# Single edits to a minibinder against an octopus CS domain-containing protein

Target, a CS domain-containing protein from Octopus: MSNSTMEVKEPESVITEEIDLLTVRVNLSIPGLHVKKSFMPFTKQKPHNAKVSVKFEERRLEVDVIIEKKNVNYQFKIKKLPGAIIDCAEQYEKDKIILTLTKKAEESWVASLDDGLETDI

Starting binder: MSEYERELRKRVLQLAADYLEELRREGNKFNSVEIDPFKMKKGRLSLKLHFDNGTVIHVSVRA

This is the structural model for those sequences.
Amino acid sequence: MSNSTMEVKEPESVITEEIDLLTVRVNLSIPGLHVKKSFMPFTKQKPHNAKVSVKFEERRLEVDVIIEKKNVNYQFKIKKLPGAIIDCAEQYEKDKIILTLTKKAEESWVASLDDGLETDI
Amino acid sequence: MSEYERELRKRVLQLAADYLEELRREGNKFNSVEIDPFKMKKGRLSLKLHFDNGTVIHVSVRA
Repeated sequence: MSNSTMEVKEPESVITEEIDLLTVRVNLSIPGLHVKKSFMPFTKQKPHNAKVSVKFEERRLEVDVIIEKKNVNYQFKIKKLPGAIIDCAEQYEKDKIILTLTKKAEESWVASLDDGLETDI
Repeated sequence: MSEYERELRKRVLQLAADYLEELRREGNKFNSVEIDPFKMKKGRLSLKLHFDNGTVIHVSVRA
């Protein structure tokens, strides 16, 4: 009996870039994510084959991606970000999600990135 | 060092290289990159890169 179970996976890779003192970009590799091609670069098209939930709080970030045809739920959950954020913008591309985090205050997360963005202790 | 660890490190370096190429394609300018030692933690191999333009990138992959 497997129709009630969906495999939970972490992103295959995570790239975190501090763009500046107010902005962090997170690149999540999500194999199987499909978006339609666009002539406009950097367009914010939603994926057509997956249900994506991105939720954030002051210092928390939760991403859930359900790809029903592959019976998989990719999850990326950060319980405590290095600092407070006021926004999380999403951009979707084939096989990846790009998140742009806007920090609440000008600060560097570089030292906190020694371990990347961590989901627990 | 094991063959598995060596292959995993190559995978991380390739991902970093691919991302660097994307940054250059976006118009980002940098001349040099300093690379911290690899870290293995909670089943993920990671690498931190420091660019001379002030950019810092952390790359991790599942082991």

All structures and outcomes here are computed, with each edit judged at a predicted interface and nothing measured.

1. The first candidate carries E22K in helix 1 of the binder, where Glu22 forms a salt bridge with target Lys96. For binding the target, the edit is predicted to make the binder far inferior to the parent sequence, here the starting design. The model cannot place the variant reliably, probably because an attractive charge pair becomes a repulsive one.

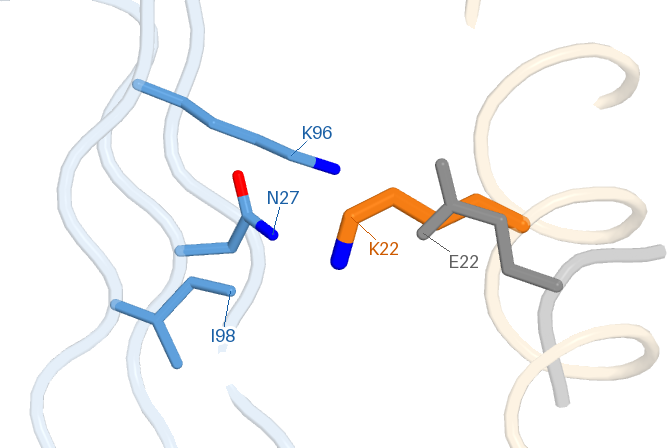
E22K overlaid on the parent pose, with the old side chain in gray, the new one in orange, and target Asn27, Lys96 and Ile98 in blue. Only one of the repeated predictions is pictured each time, with dashes for its possible hydrogen bonds; some don't hold up in repeat predictions, and the text doesn't count them.

2. K48H alters binder strand 3, where Lys48 lies against target Val110 and Leu113, hydrogen-bonds to the Val110 backbone and pairs with Asp114. If tested, this candidate is expected to come out far behind the parent sequence. No dependable complex emerges. Histidine, shorter and mostly uncharged, likely supplies neither the reach nor the charge of lysine.

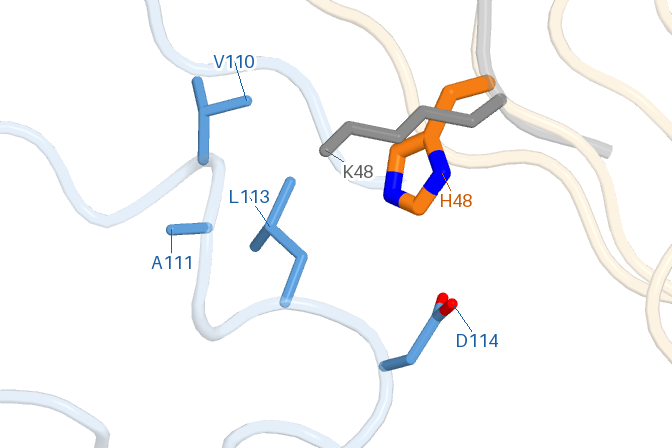
K48H beside target Val110, Leu113 and Asp114.

3. I57H replaces an isoleucine in binder strand 4 that rests against target Glu17. The variant is predicted to associate with the target much less readily than the parent sequence. Its bound position is uncertain. A β-branched aliphatic residue suits a strand, and a polar ring may fit this site poorly.

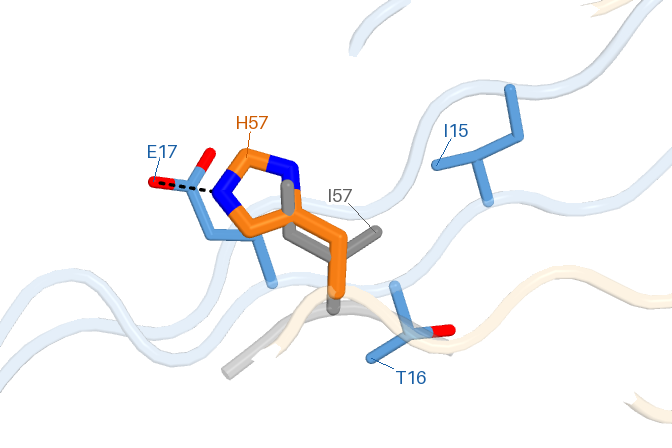
I57H with target Ile15, Thr16 and Glu17.

4. R62E reverses a charge in binder strand 4, where the backbone of Arg62 hydrogen-bonds to that of target Glu12. The computed verdict is a large loss against the parent sequence, with no convincing bound arrangement. Glutamate could make the same backbone bond, so the arginine side chain seems to matter, perhaps by complementing target Glu10 and Glu12.

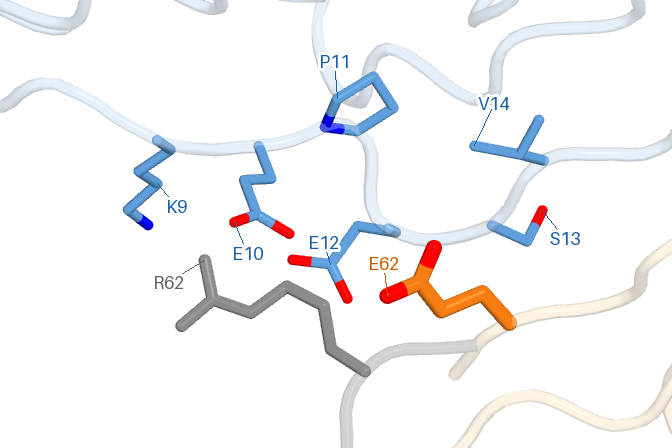
R62E overlaid on the parent pose, alongside target Lys9 through Val14.

5. K42A shortens a binder loop lysine that forms a salt bridge with target Glu118. Introducing it brings essentially no shift in predicted binding, and the parent sequence is retained. Ala42 makes no lasting contact with the target, which suggests that the original bridge contributes little.

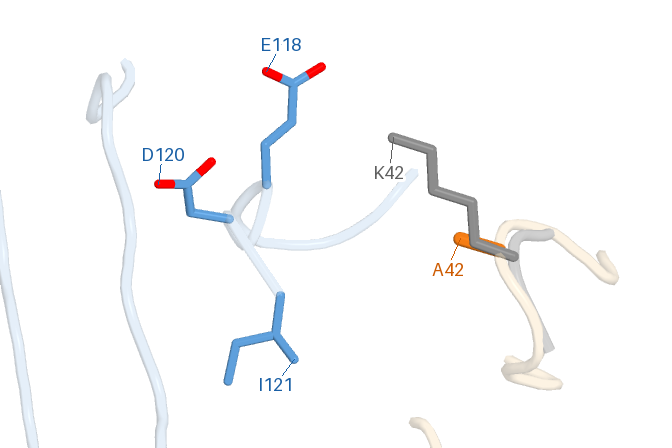
K42A near target Glu118, Asp120 and Ile121.

6. R62Y puts an aromatic residue in place of binder Arg62, the backbone partner of target Glu12. Per the model, the edit probably impairs recognition severely relative to the parent sequence. The binder finds no well-defined position. Since tyrosine is neutral, the loss of arginine appears costly even without added negative charge.

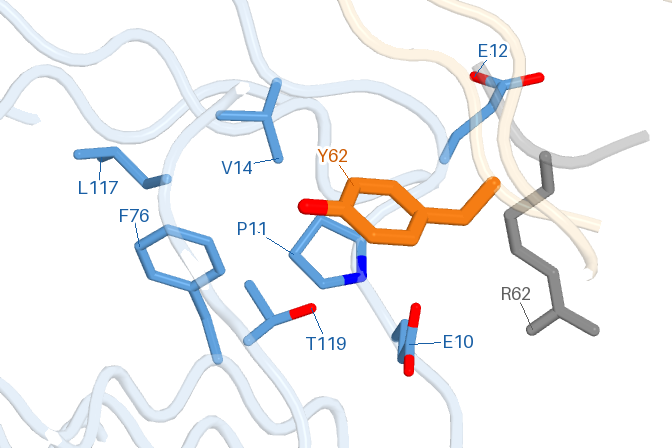
R62Y with target residues including Glu10, Glu12, Val14 and Phe76.

7. K48Y replaces binder Lys48, which touches target Val110 and Leu113 and bridges to Asp114. In predicted binding, this candidate is inferior to the parent sequence. Tyr48 lies against target Leu113 and Asp114 and hydrogen-bonds to their backbones, but lacks the salt bridge and the Val110 contact. Binder Lys39 switches from target Asp115 to Asp114, and binder His58 stops packing against target Gly116. The new contacts apparently compensate only in part for the lysine.

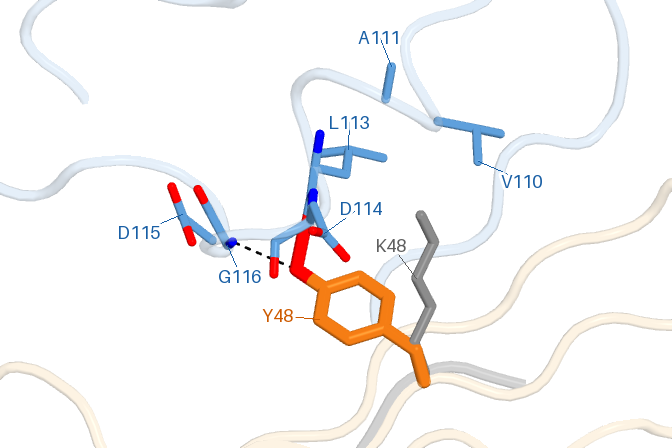
K48Y among target Val110, Leu113, Asp114, Asp115 and Gly116.

8. H58S edits binder strand 4, where His58 pairs through its backbone with target Thr16, leans on Asp115 and Gly116, and hydrogen-bonds to the Gly116 backbone. In a test, it is expected to come out about level with the parent sequence, and it is not carried forward. Ser58 keeps the strand pairing and bonds to the backbone of target Leu113, while binder Lys39 settles against target Asp114. These contacts may offset the missing ring.

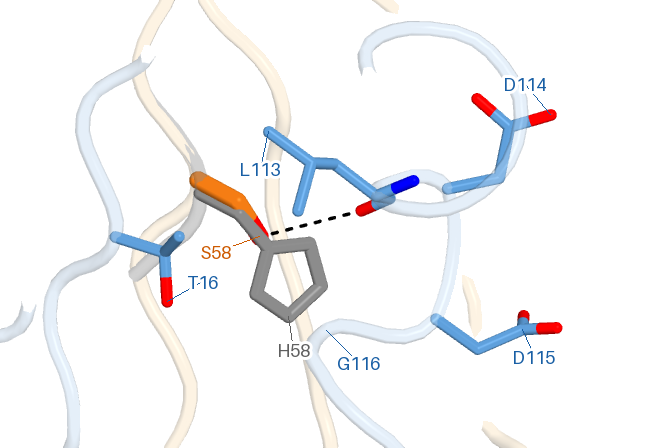
H58S with target Thr16 and Leu113 through Gly116.

9. H58D places an acid at the same binder position, where histidine touches target Thr16, Asp115 and Gly116. The modelled variant associates far less readily than the parent sequence, and its placement is unreliable. Aspartate may be unable to reproduce the contacts with the target loop, and repulsion from target Asp114 and Asp115 could add to the cost.

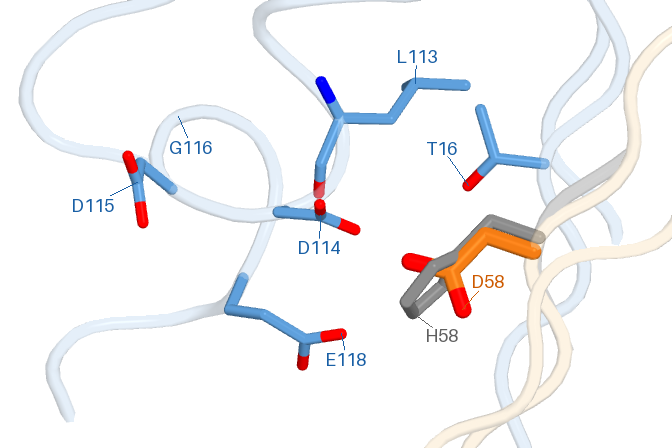
H58D near target Thr16, Asp114, Asp115 and Glu118.

10. V59I adds a carbon to binder Val59, which sits in strand 4 against target Ile15. The predicted result is a loss relative to the parent sequence. Ile59 still touches target Ile15, so the contacts do not explain the decline, although space there may be tight.

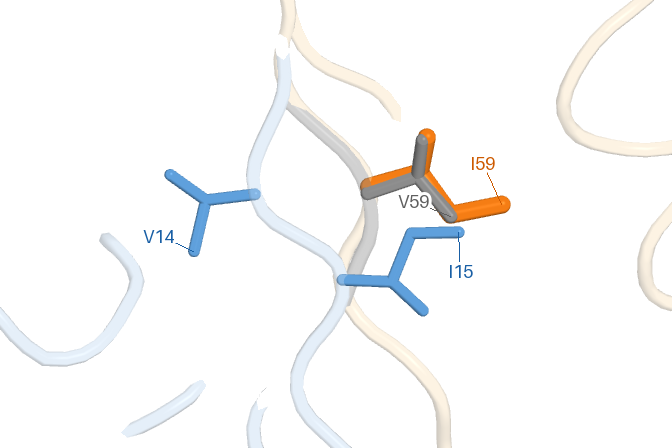
V59I beside target Val14 and Ile15.

11. I57Y exchanges binder Ile57, the neighbor of target Glu17, for tyrosine. The edit brings a steep decline in predicted binding from the parent sequence, and the model settles on no clear complex. Together with I57H, this suggests that the position prefers a compact aliphatic side chain to a ring.

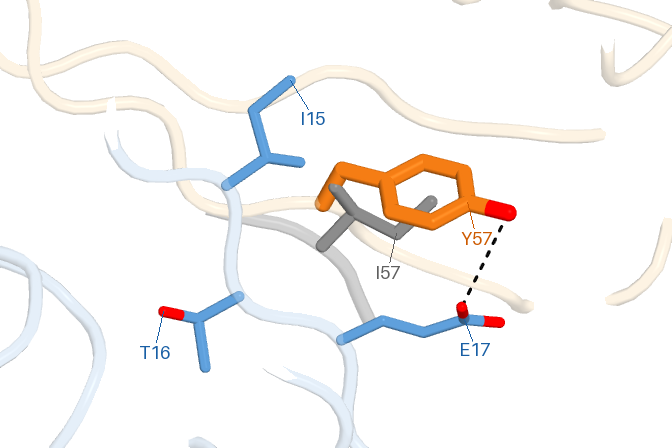
I57Y next to target Ile15, Thr16 and Glu17.

12. R44D changes binder strand 3, where Arg44 forms a salt bridge with target Glu10 and a hydrogen bond to the Pro11 backbone. According to the model, recognition probably falls far below that of the parent sequence. No trustworthy binding geometry results. Aspartate's side chain cannot donate that hydrogen bond and would likely repel the target glutamate.

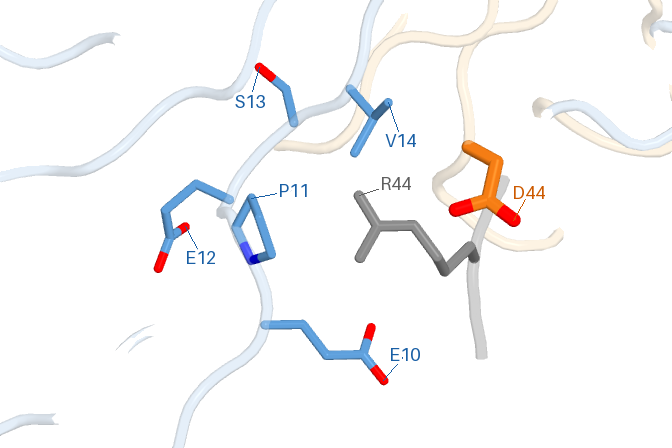
R44D overlaid on the parent pose, alongside target Glu10 through Val14.

13. H58Q substitutes a neutral amide for binder His58, which contacts target Thr16, Asp115 and Gly116. In modelled binding, the candidate is far inferior to the parent sequence, and its position on the target is unresolved. Charge alone therefore cannot account for this site. Because serine is tolerated, side-chain shape and hydrogen-bond geometry may decide the fit.

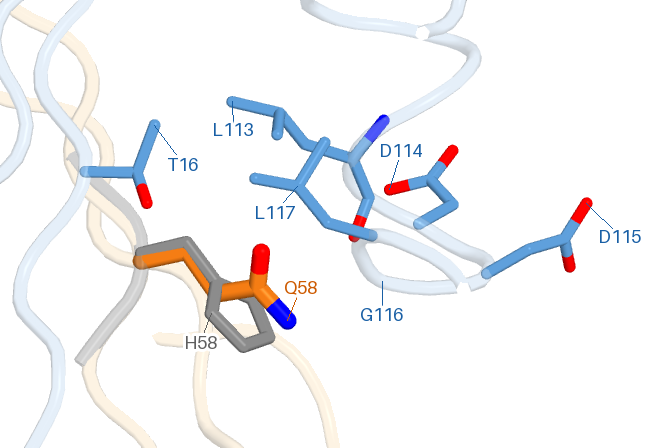
H58Q with target Thr16 and Leu113 through Leu117.

14. K39H alters binder strand 2, where Lys39 bridges to target Asp115 and hydrogen-bonds to the Asp114 backbone. If tested, it is predicted to finish roughly even with the parent sequence, which stays in place. His39 hydrogen-bonds to target Asp115, so a polar contact seems sufficient here without a full charge.

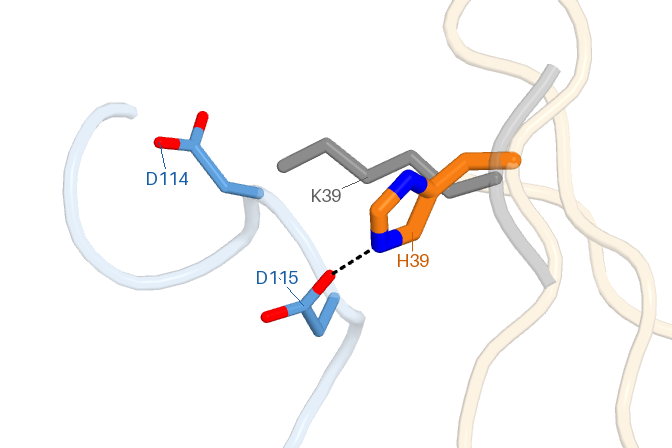
K39H beside target Asp114 and Asp115.

15. L15V shortens binder Leu15, a helix 1 residue that only grazes target Ser13 and Ile15. This variant is predicted to associate much more readily than the parent sequence, and it becomes the new parent. Val15 nestles against both target residues, suggesting that the smaller side chain lets the helix seat better. Binder Lys48 gains packing against target Asp114, and binder Arg62 against target Glu12, though it also nears the like-charged target Lys9. In exchange, binder Tyr19 loses its packing against target Glu17, and binder Lys48 and Val56 lose hydrogen bonds to the backbones of target Val110 and Glu18, respectively.

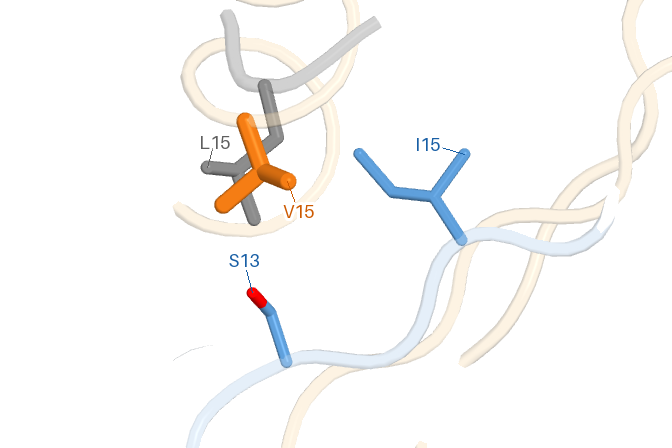
L15V with target Ser13 and Ile15.

16. N28V, added to the L15V parent sequence, replaces a binder loop asparagine with no persistent target contact. The computed verdict is about neutral, and the edit is not kept. Val28 also stays clear of the target, which probably explains the tolerance. Binder Tyr19 loses its hydrogen bond to target Arg25 at no evident cost.

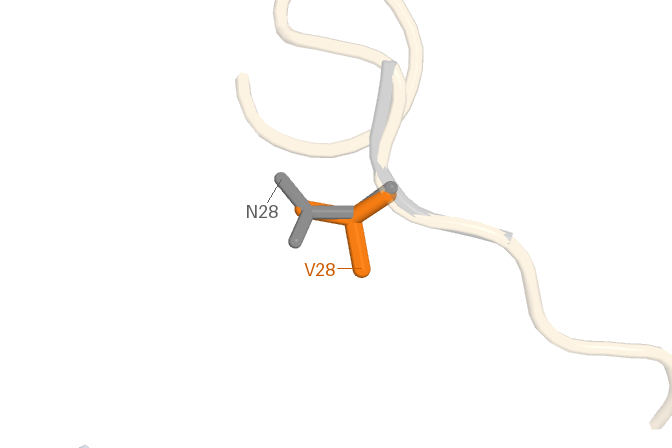
N28V, with no target residue close enough to be drawn.

17. R62S truncates binder Arg62, which now lies against target Glu10 and Glu12, close to Lys9, and holds Glu12 by both backbone pairing and a salt bridge. Introducing serine causes a sharp drop in predicted binding from the parent sequence, leaving no credible docked structure. As with glutamate and tyrosine, the likely cause is removal of a long, positive side chain from an acidic patch.

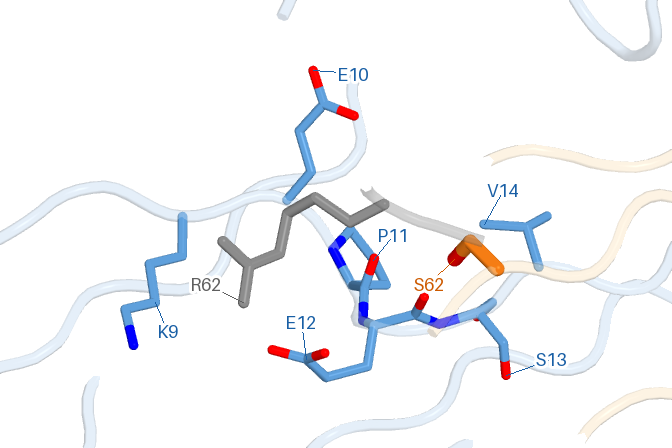
R62S overlaid on the parent pose, alongside target Lys9 through Val14.

18. F51L replaces Phe51 in binder strand 3, which has no stable contact with the target. Per the model, the edit probably enhances recognition over the parent sequence, and it is carried forward with L15V. Leu51 makes no stable target contact either, but binder His58 gains a hydrogen bond to the backbone of target Asp114 and stops leaning on Asp115. No direct contact explains the gain, which may reflect repacking within the binder.

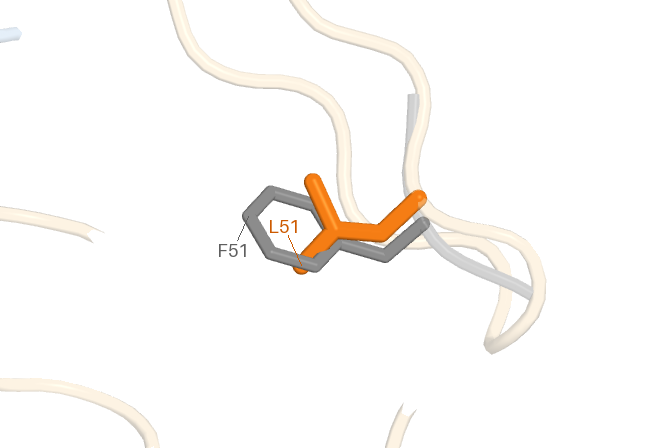
F51L, with no target residue near enough to appear.

19. V59Y puts a large ring in place of binder Val59, which rests on target Ile15. For target binding, the edit is predicted to leave the binder far inferior to the parent sequence. Tyr59 touches target Ser13 and Ile15, while binder Val15 loses both and binder Tyr19 loses its bond to target Arg25. Binder His58 regains target Asp115 and binder Arg62 bridges to target Glu10, evidently without compensating. The ring seems to crowd helix 1 away, consistent with the size limit suggested by V59I.

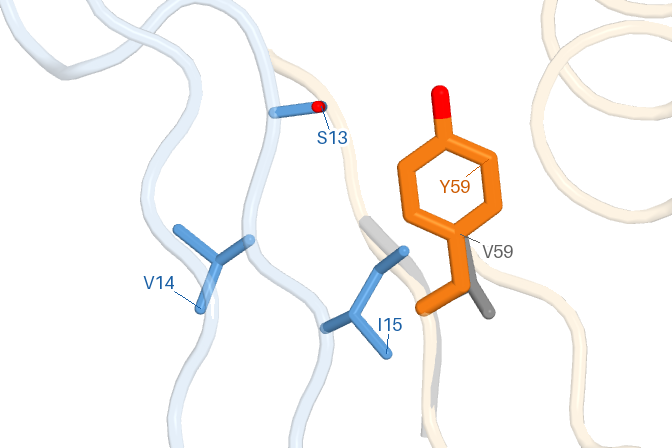
V59Y beside target Ser13, Val14 and Ile15.

The highest-ranked design carries L15V and F51L. Its interface is modelled with confidence, and its predicted binding is far better than that of the starting binder.

Final binder: MSEYERELRKRVLQVAADYLEELRREGNKFNSVEIDPFKMKKGRLSLKLHLDNGTVIHVSVRA

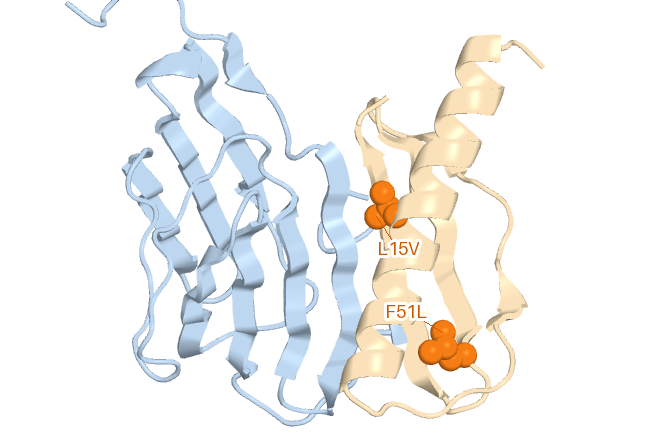
The whole final complex, with the target in pale blue, the binder in pale orange, and binder Val15 and Leu51 as orange spheres.

The predictions favor a binder that pairs a strand with the target, joining the backbones of binder His58, Ser60 and Arg62 to target Thr16, Val14 and Glu12. Beside this pairing, they favor compact aliphatic side chains: binder Val15 against target Ser13 and Ile15, binder Val59 against target Ile15, and binder Ile57 against target Glu17. Binder Tyr19 also covers target Ile15 and hydrogen-bonds to Glu17 and Arg25, although no candidate varies it. Leucine is preferred to phenylalanine at binder position 51, apparently for indirect reasons.

Around this core, the model favors complementary charges, with binder Arg44 and Arg62 facing target Glu10 and Glu12, binder Lys48 facing target Asp114, and binder Glu22 facing target Lys96. Binder position 58 accepts histidine or serine, and the charges at 39 and 42 appear individually dispensable. The predictions argue against reversing the binder's charge at 22 or 44, replacing Lys48 or Arg62, placing rings at 57, using aspartate or glutamine at 58, and exceeding the size of valine at 15 or 59.